Engineer: The surface in question is a patch of strands and adjoining loops on an MmcQ/YjbR family DNA-binding protein from Actinomadura. The binder meant to cover it is a nanobody, numbered sequentially rather than by an antibody scheme.

Target: MSREMVVLSRQQPDLAVLPELVASASGTDLKVGGPYVFDAQDRLLLHVREPVLVTVPGEVQRLLGLPIEEPVWWVELHAATDPAEAERIARHCADAFAAQHDGTVWSESGK

Starting nanobody: QVQLQESGGGLVQAGGSLRLSCAASGNISSDDFMGWYRQAPGKEREFVAAIDDRGMTGYADSVKGRFTISRDNAKNTVYLQMNSLKPEDTAVYYCASGMGEYWGQGTQVTVSS

Folding the sequences together gives this model.
């Protein structure tokens, strides 16, 4: 089971920064391999999907209920629900992606 | 509902190779990522490799350079090519979808010294 977050940004996200974002996330040793983040026990915590430019007017409102004007970059982050730390790491990464790219975070919980 | 079926396990001597297959069926989105895990007797299940819908891969450190994951989207099948096998690779190998929401039954890989 996983928890979804979406980063919506005006600037194209650069996934190459993921290792730096993960290193800043907590005091724990995390591993990054491409779009995947693991803990020290090799548990898969986070999968980051390829950024997609959404161009269809109204699509973000339809899908997420957010009044964001297209075009907009869309990045999905899928976090494991166990261990619970995975969601915290995913939220950190999503917030950091948004901050670097003038964006907004949506999550299933709405927080 | 996703159904996963592994095949290709067996007995092989150290230094040898095997190719595992995982056929996926059911309500599969084209966006699913797939992975392989393994479990040796008396140990916890551990991550081996994953591949997402655009072909991006990730590997556990213990298998990097020896194992290769690949995907045939037309057949909804994921493969694990295992080269330079070691006795330490002996385990039941499980195919999984997503973060382990769906699992196959497993296929035994035994590497003799």
């Amino acid at each position: 089971m996983s928890r979804e977050m979406v980063v919506l940004s005006r600037q194209q996200p650069d996934l190459a920064v993921l290792p730096e974002l993960v290193a800043s996330a907590s005091g724990t040793d995390l591993k990054v391999g491409g779009p995947y983040v693991f803990d020290a026990q090799d548990r898969l915590l986070l999968h980051v999907r390829e950024p997609v430019l959404v161009t269809v007017p109204g699509e973000v409102q339809r899908l997420l209920g957010l009044p964001i004007e297209e075009p907009v970059w869309w990045v999905e982050l899928h976090a494991a629900t166990d261990p619970a730390e995975a969601e915290r790491i995913a939220r950190h990464c999503a917030d950091a992606f948004a901050a670097q790219h003038d964006g907004t975070v949506w999550s299933e919980s709405g927080k | 509902q996703v159904q996963l079926q592994e095949s290709g396990g067996g007995l092989v001597q150290a230094g040898g190779s095997l190719r595992l297959s995982c056929a996926a069926s059911g309500n599969i989105s084209s966006d699913d990522f797939m992975g392989w895990y393994r479990q040796a007797p008396g140990k916890e299940r551990e991550f081996v490799a994953a591949i997402d819908d655009r072909g991006m891969t990730g590997y556990a450190d213990s298998v990097k350079g020896r194992f290769t994951i690949s995907r045939d989207n037309a057949k909804n099948t994921v493969y694990l090519q295992m080269n330079s096998l070691k006795p330490e690779d002996t385990a039941v190998y499980y195919c999984a979808s997503g973060m382990g929401e769906y699992w196959g039954q497993g296929t035994q890989v035994t590497v003799s010294s």

What happens with Phe33 to Asn, in the binder's CDR1?

Analyst: Every structure and binding effect here comes from a computer model, with nothing measured. The starting design has no reliable pose, so Phe33 has no contacts to describe. The substitution is predicted to be strongly advantageous. Asn33 hydrogen-bonds to target Tyr36 and His47 and rests against the histidine, suggesting that a small amide suits these polar rings better than a bulky hydrophobe does. This becomes the working design, on which further variants build.

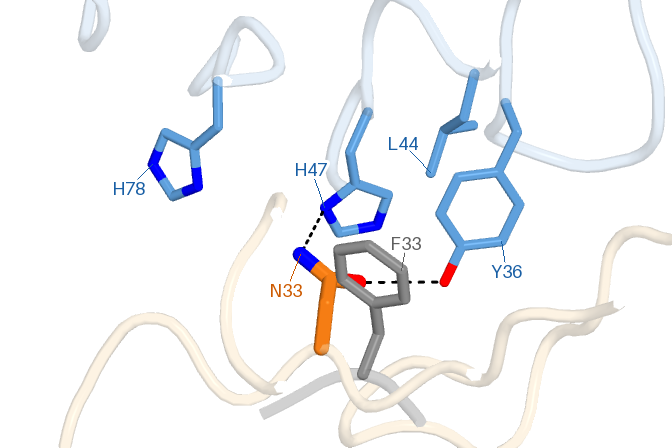
Binder Phe33 (gray) to Asn (orange), with target Tyr36, Leu44, His47 and His78 in blue. Dashes in these pictures mark polar contacts in a single prediction; the text follows the consensus of the predictions, so the two can differ.

Engineer: What about Asp52 to Val, in CDR2?

Analyst: Asp52 lies against target His47, hydrogen-bonds to it, and has a backbone hydrogen bond to target Tyr36. The variant is far less likely to bind, by the model. The nanobody docks differently, with Val52 against target Gly33, probably because valine cannot replace the carboxylate's bond to histidine. Asp52 stays.

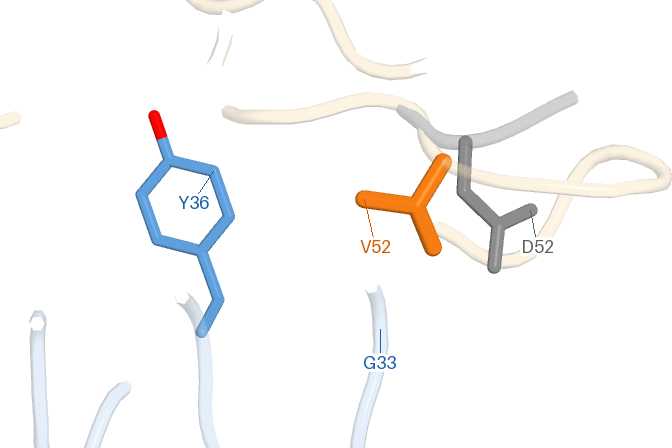
Asp52 to Val near target Gly33 and Tyr36, with the old binder laid onto the new pose.

Engineer: And Met56 to Tyr together with Met99 to Glu?

Analyst: Met56, in CDR2, touches target Pro35. Met99, in CDR3, nestles among target Leu44, Leu46, His47, His78, Ala79 and Ala80, its backbone bonded to Thr81. The pair is predicted to be damaging and is dropped. Tyr56 keeps the proline contact, but Glu99 loses both leucines and His47. A charge may fit poorly in that largely nonpolar pocket, though neither substitution is isolated.

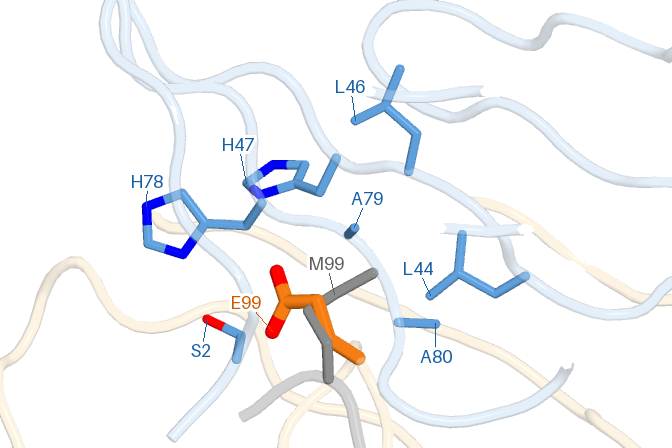
Met99 to Glu, with target residues including Leu44, Leu46, His47 and His78.

Engineer: How do Arg54 to Tyr and Met56 to His fare?

Analyst: In CDR2, Arg54 forms a salt bridge with target Glu50, while Met56 sits on target Pro35. By the model, this variant is more likely to bind. Each new ring rests on its predecessor's partner, and binder Glu101 gains a salt bridge with target Arg3, though binder Asn33 loses target His47. Ring packing may repay the lost charge pair, but the credit cannot be divided here. Both join the working design.

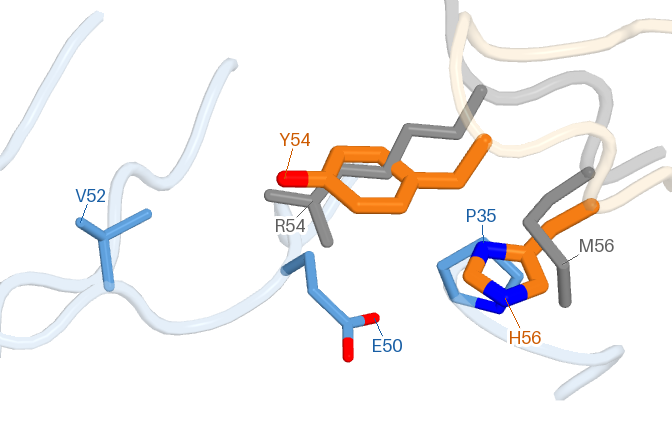
Arg54 to Tyr and Met56 to His, with target Pro35, Glu50 and Val52.

Engineer: What of Asp32 to Pro with Gly100 to Asn?

Analyst: Asp32, in CDR1, has a salt bridge with target Arg49, and the backbone of Gly100, in CDR3, hydrogen-bonds to target Thr81. Together the substitutions are predicted to be very damaging, so neither is kept. Pro32 touches the arginine without pairing charges, Asn100 only grazes target Leu44, and binder Asp61 leaves target Asp42. From this variant alone, either substitution could be responsible.

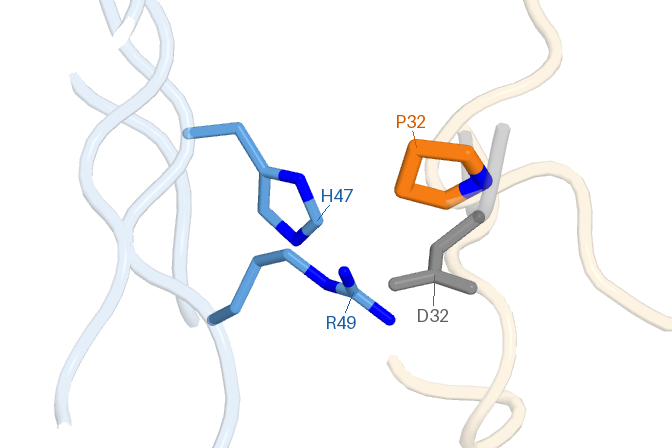
Asp32 to Pro beside target His47 and Arg49.

Engineer: Suppose Tyr54 to Arg, Met99 to Glu and Gly100 to Phe come together.

Analyst: Tyr54 rests on target Glu50, Met99 fills its pocket, and Gly100 bonds to target Thr81. Binding becomes much less likely, by the model, and the working design stands. The pose shifts, with Arg54 near the like charge of target Arg49. Glu99 merely brushes target Leu44, while Phe100 leans on it. Repulsion and an emptied pocket could both contribute.

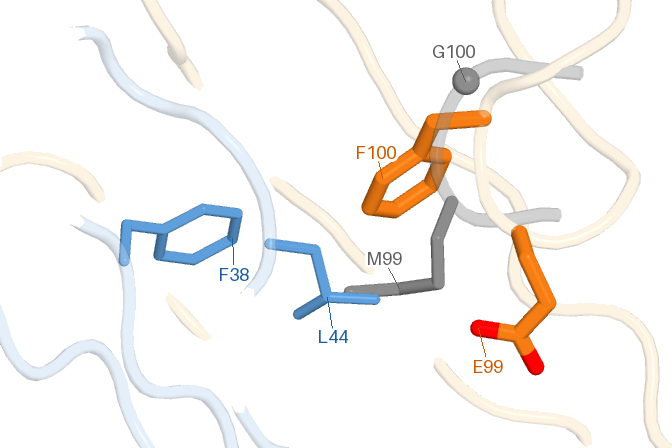
Met99 to Glu and Gly100 to Phe near target Phe38 and Leu44, with the old binder laid onto the new pose.

Engineer: What does Asp32 to Pro do alone?

Analyst: In the working design, Asp32 still pairs with target Arg49. Replacing it is predicted to be tolerated. Pro32 stays against the arginine, so that salt bridge appears dispensable. With no clear gain, the working design keeps aspartate.

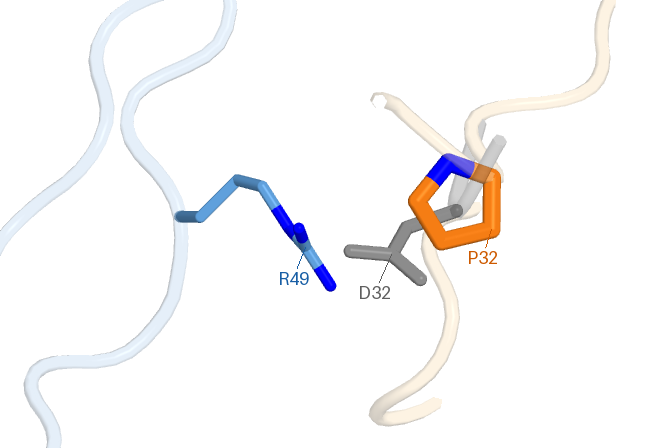
Asp32 to Pro next to target Arg49.

Engineer: And Gly100 to Asn alone?

Analyst: Glycine's contact is its backbone bond to target Thr81. The prediction is that the substitution is severely damaging. Asn100 keeps the bond, yet binder Ala60 and Asp61 lose target Asp42. Perhaps a side chain here strains the loop and tilts the nanobody. This substitution is enough to account for the earlier setback alongside Pro32, and glycine stays.

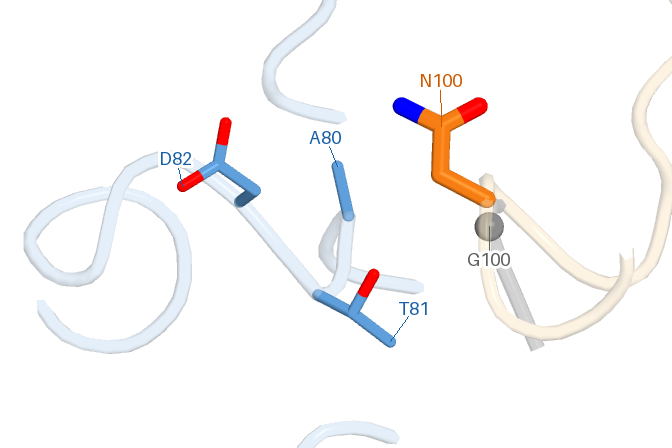
Gly100 to Asn, with target Ala80, Thr81 and Asp82.

Engineer: What follows from Met99 to Ser?

Analyst: Methionine spans the target pocket from Leu44 and Leu46 to His78 and Ala80. With serine, the nanobody is far less likely to bind, by the model. Ser99 touches only target Ser2, and the backbone bonds from binder positions 99 and 100 to target Thr81 disappear. A long nonpolar side chain seems to anchor the loop, and Met99 is retained.

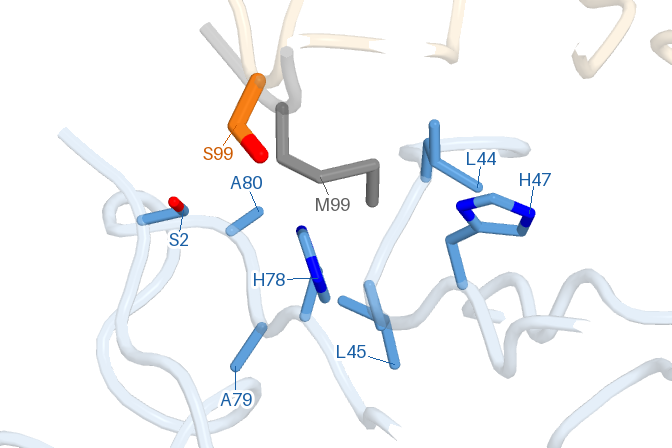
Met99 to Ser, with target residues including Ser2, Leu44, His47 and His78.

Engineer: How about Ile28 to Val, in CDR1?

Analyst: Ile28 has no lasting contact with the target. Valine is predicted to be tolerated. It makes none either, which likely explains the unchanged result, and it is not carried forward.

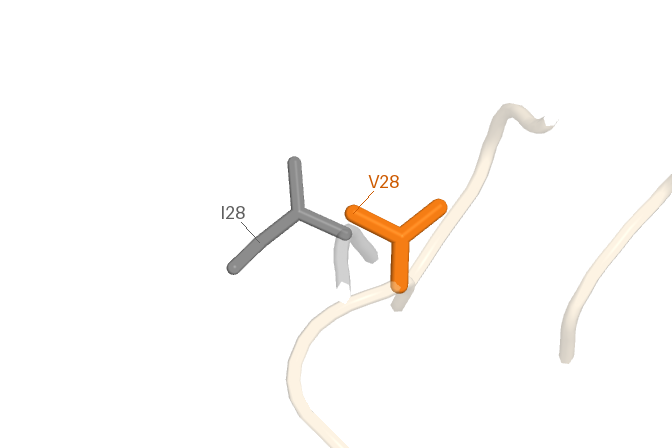
Ile28 to Val, with no target residue close enough to draw.

Engineer: And Glu101 to Asp, in CDR3?

Analyst: Binder Glu101 pairs with the target's Arg3, hydrogen-bonds to its His78, touches its Thr81 and sits near the like charge of its Glu4. The model finds the variant about as likely to bind. The shorter Asp101 keeps only the salt bridge, so the other contacts may add little on balance. Glu101 remains.

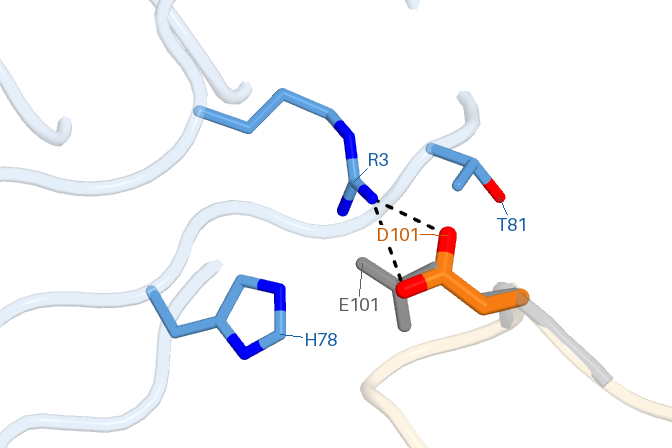
Glu101 to Asp, with target Arg3, His78 and Thr81.

Engineer: What does Asp53 to Tyr do, in CDR2?

Analyst: Asp53 forms another salt bridge with target Arg49. The substitution is predicted to be tolerated but is not adopted. Tyr53 finds no steady partner. This bridge also seems expendable, perhaps because binder Asp32 still pairs with the arginine.

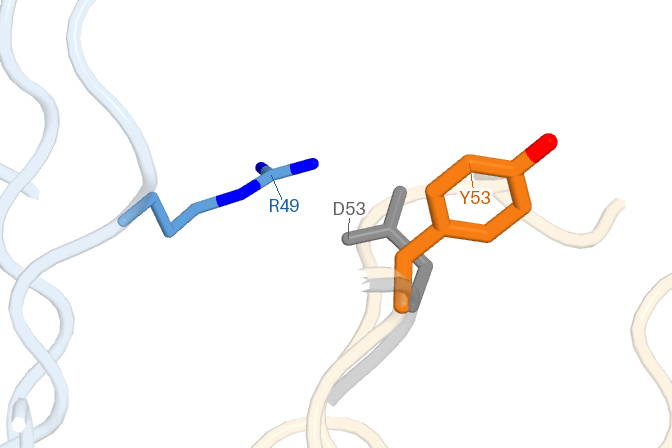
Asp53 to Tyr near target Arg49.

Engineer: What about Asn33 to Tyr with Gly98 to Ser?

Analyst: Asn33 touches and hydrogen-bonds to target Tyr36, while Gly98, in CDR3, skims target His78. This variant is less likely to bind, by the model, and is set aside. Tyr33 lies against target Tyr36 and Leu44 without the hydrogen bond, and Ser98 just reaches target Arg3 and His78. The lost bond or crowding at either position could be the cause.

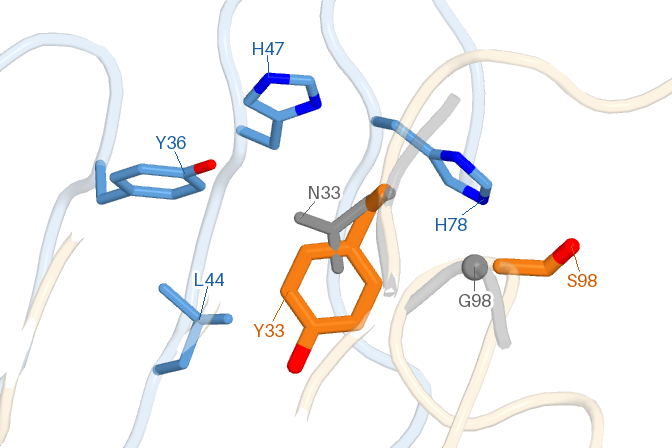
Asn33 to Tyr and Gly98 to Ser, with target Tyr36, Leu44, His47 and His78.

Engineer: And Ser30 to Arg with Gly58 to Lys?

Analyst: Ser30, in CDR1, has no stable contact, and Gly58, in CDR2, lightly touches target Tyr36 and Phe38. The pair is predicted to be tolerated, leaving the working design unchanged. Arg30 forms a salt bridge with target Glu4, and Lys58 stretches across target Gly33, Tyr36 and Phe38. Losses elsewhere, including binder Asp61's salt bridge with target Lys31, may cancel those gains.

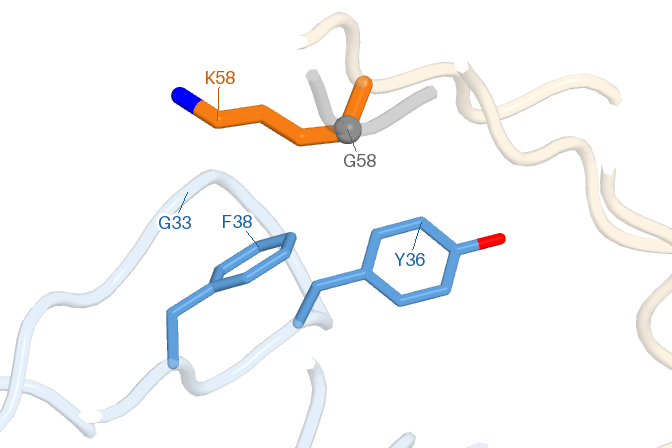
Gly58 to Lys, with target Gly33, Tyr36 and Phe38.

Engineer: What if Ser29 to Phe, Asp32 to Pro and Gly58 to Lys are combined?

Analyst: Ser29, in CDR1, has no steady partner, Asp32 pairs with target Arg49, and Gly58 skims target Tyr36 and Phe38. The combination is predicted to be advantageous and becomes the working design. Pro32 rests on the arginine and Phe29 grazes it. Lys58 again covers target Gly33 and both rings, and binder Asp31 now meets target His78. Added packing may explain the gain, but no single substitution earns the credit: Pro32 and Lys58 each appear in a neutral variant, and Phe29 is not isolated.

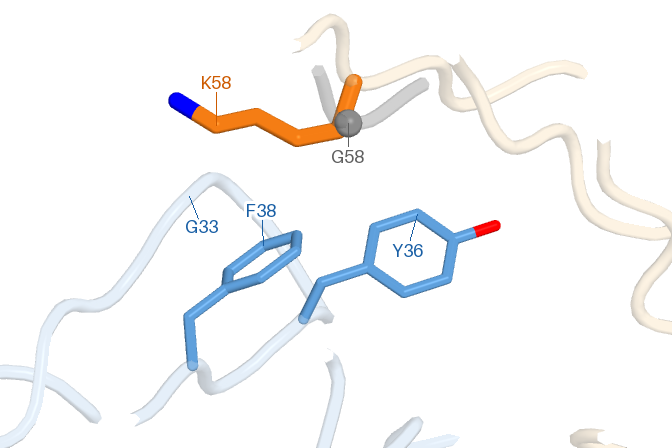
Gly58 to Lys beside target Gly33, Tyr36 and Phe38.

Engineer: How does Tyr54 to Arg fare on its own?

Analyst: Tyr54 lies against target Glu50. By the model, the reversal makes binding far less likely. Arg54 still touches the glutamate but forms no salt bridge, and binder Asp31 loses target His78. A neutral ring may suit a spot so near target Arg49, although the contacts do not explain the size of the drop. Tyrosine stays.

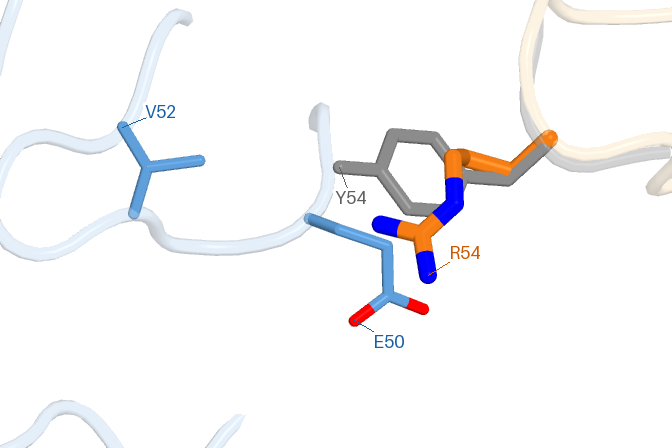
Tyr54 to Arg, with target Glu50 and Val52.

Engineer: What about Gly98 to Glu?

Analyst: Gly98 now has a backbone hydrogen bond to target Arg3. Glutamate is predicted to be highly damaging and is not kept. No dependable pose emerges, so there are no new contacts to read. There may simply be too little room for a large, charged side chain.

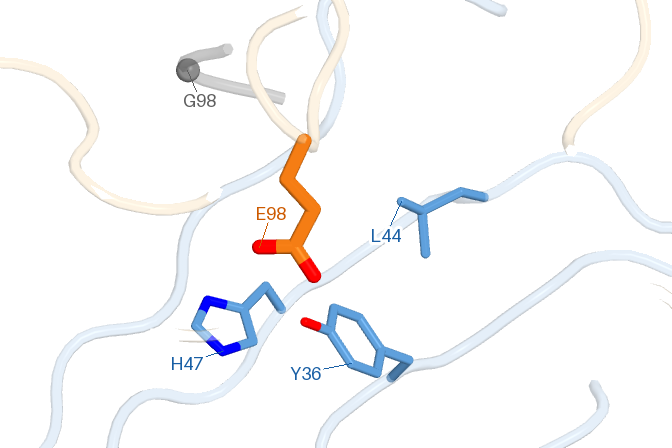
Gly98 to Glu laid onto the earlier design's pose, with target Tyr36, Leu44 and His47.

Engineer: And Asp52 to Leu, Asp53 to Gln and Gly98 to Glu together?

Analyst: Asp52 bonds to target Tyr36 and His47, Asp53 to target Arg49, and Gly98 to target Arg3. This variant is much less likely to bind, by the model, and cannot be placed with confidence. Glu98 alone has that effect, so little can be inferred about the other two. None is adopted.

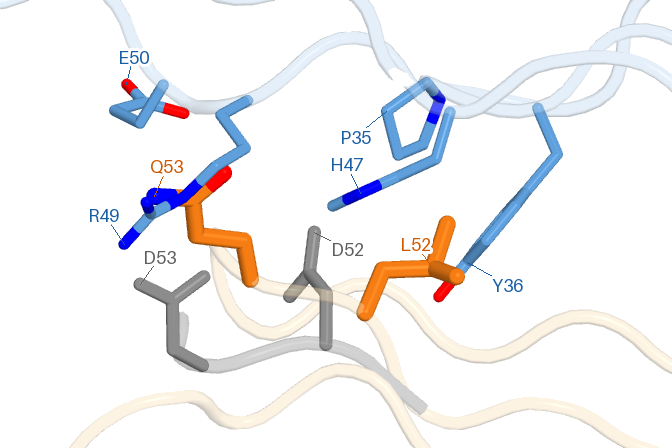
Asp52 to Leu and Asp53 to Gln laid onto the earlier design's pose, with target residues including Tyr36, His47 and Arg49.

Engineer: Which design is best overall?

Analyst: The one carrying Phe29, Pro32, Asn33, Tyr54, His56 and Lys58. It has a confidently predicted interface and is far more likely to bind than the start, by the model.

Final nanobody: QVQLQESGGGLVQAGGSLRLSCAASGNIFSDPNMGWYRQAPGKEREFVAAIDDYGHTKYADSVKGRFTISRDNAKNTVYLQMNSLKPEDTAVYYCASGMGEYWGQGTQVTVSS

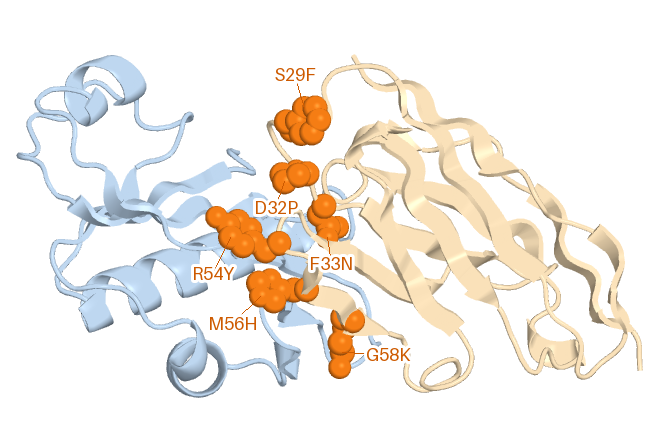
The whole final complex, with the target pale blue, the binder pale orange and side chains that differ from the start as orange spheres.

Engineer: What does this target want from a binder?

Analyst: In CDR3, the predictions favor a long nonpolar side chain, methionine at 99, in the target pocket around Leu44, Leu46 and His78. They favor glycines on either side, and either acid at 101 can meet target Arg3. Along the strands, they favor small hydrogen-bonding residues: Asn33 for target Tyr36 and Asp52 for target His47. Tyrosine is preferred to arginine at 54, against target Glu50. Binder His56, Lys58 and framework Phe47 add packing, though their separate worth is unknown.

The predictions argue against a short or charged residue at 99, larger residues at 98 or 100, aromatic rings at 33 and a hydrophobe at 52. Either salt bridge to target Arg49 can go at little predicted cost while the other remains, so fit appears to matter more here than extra charge pairs.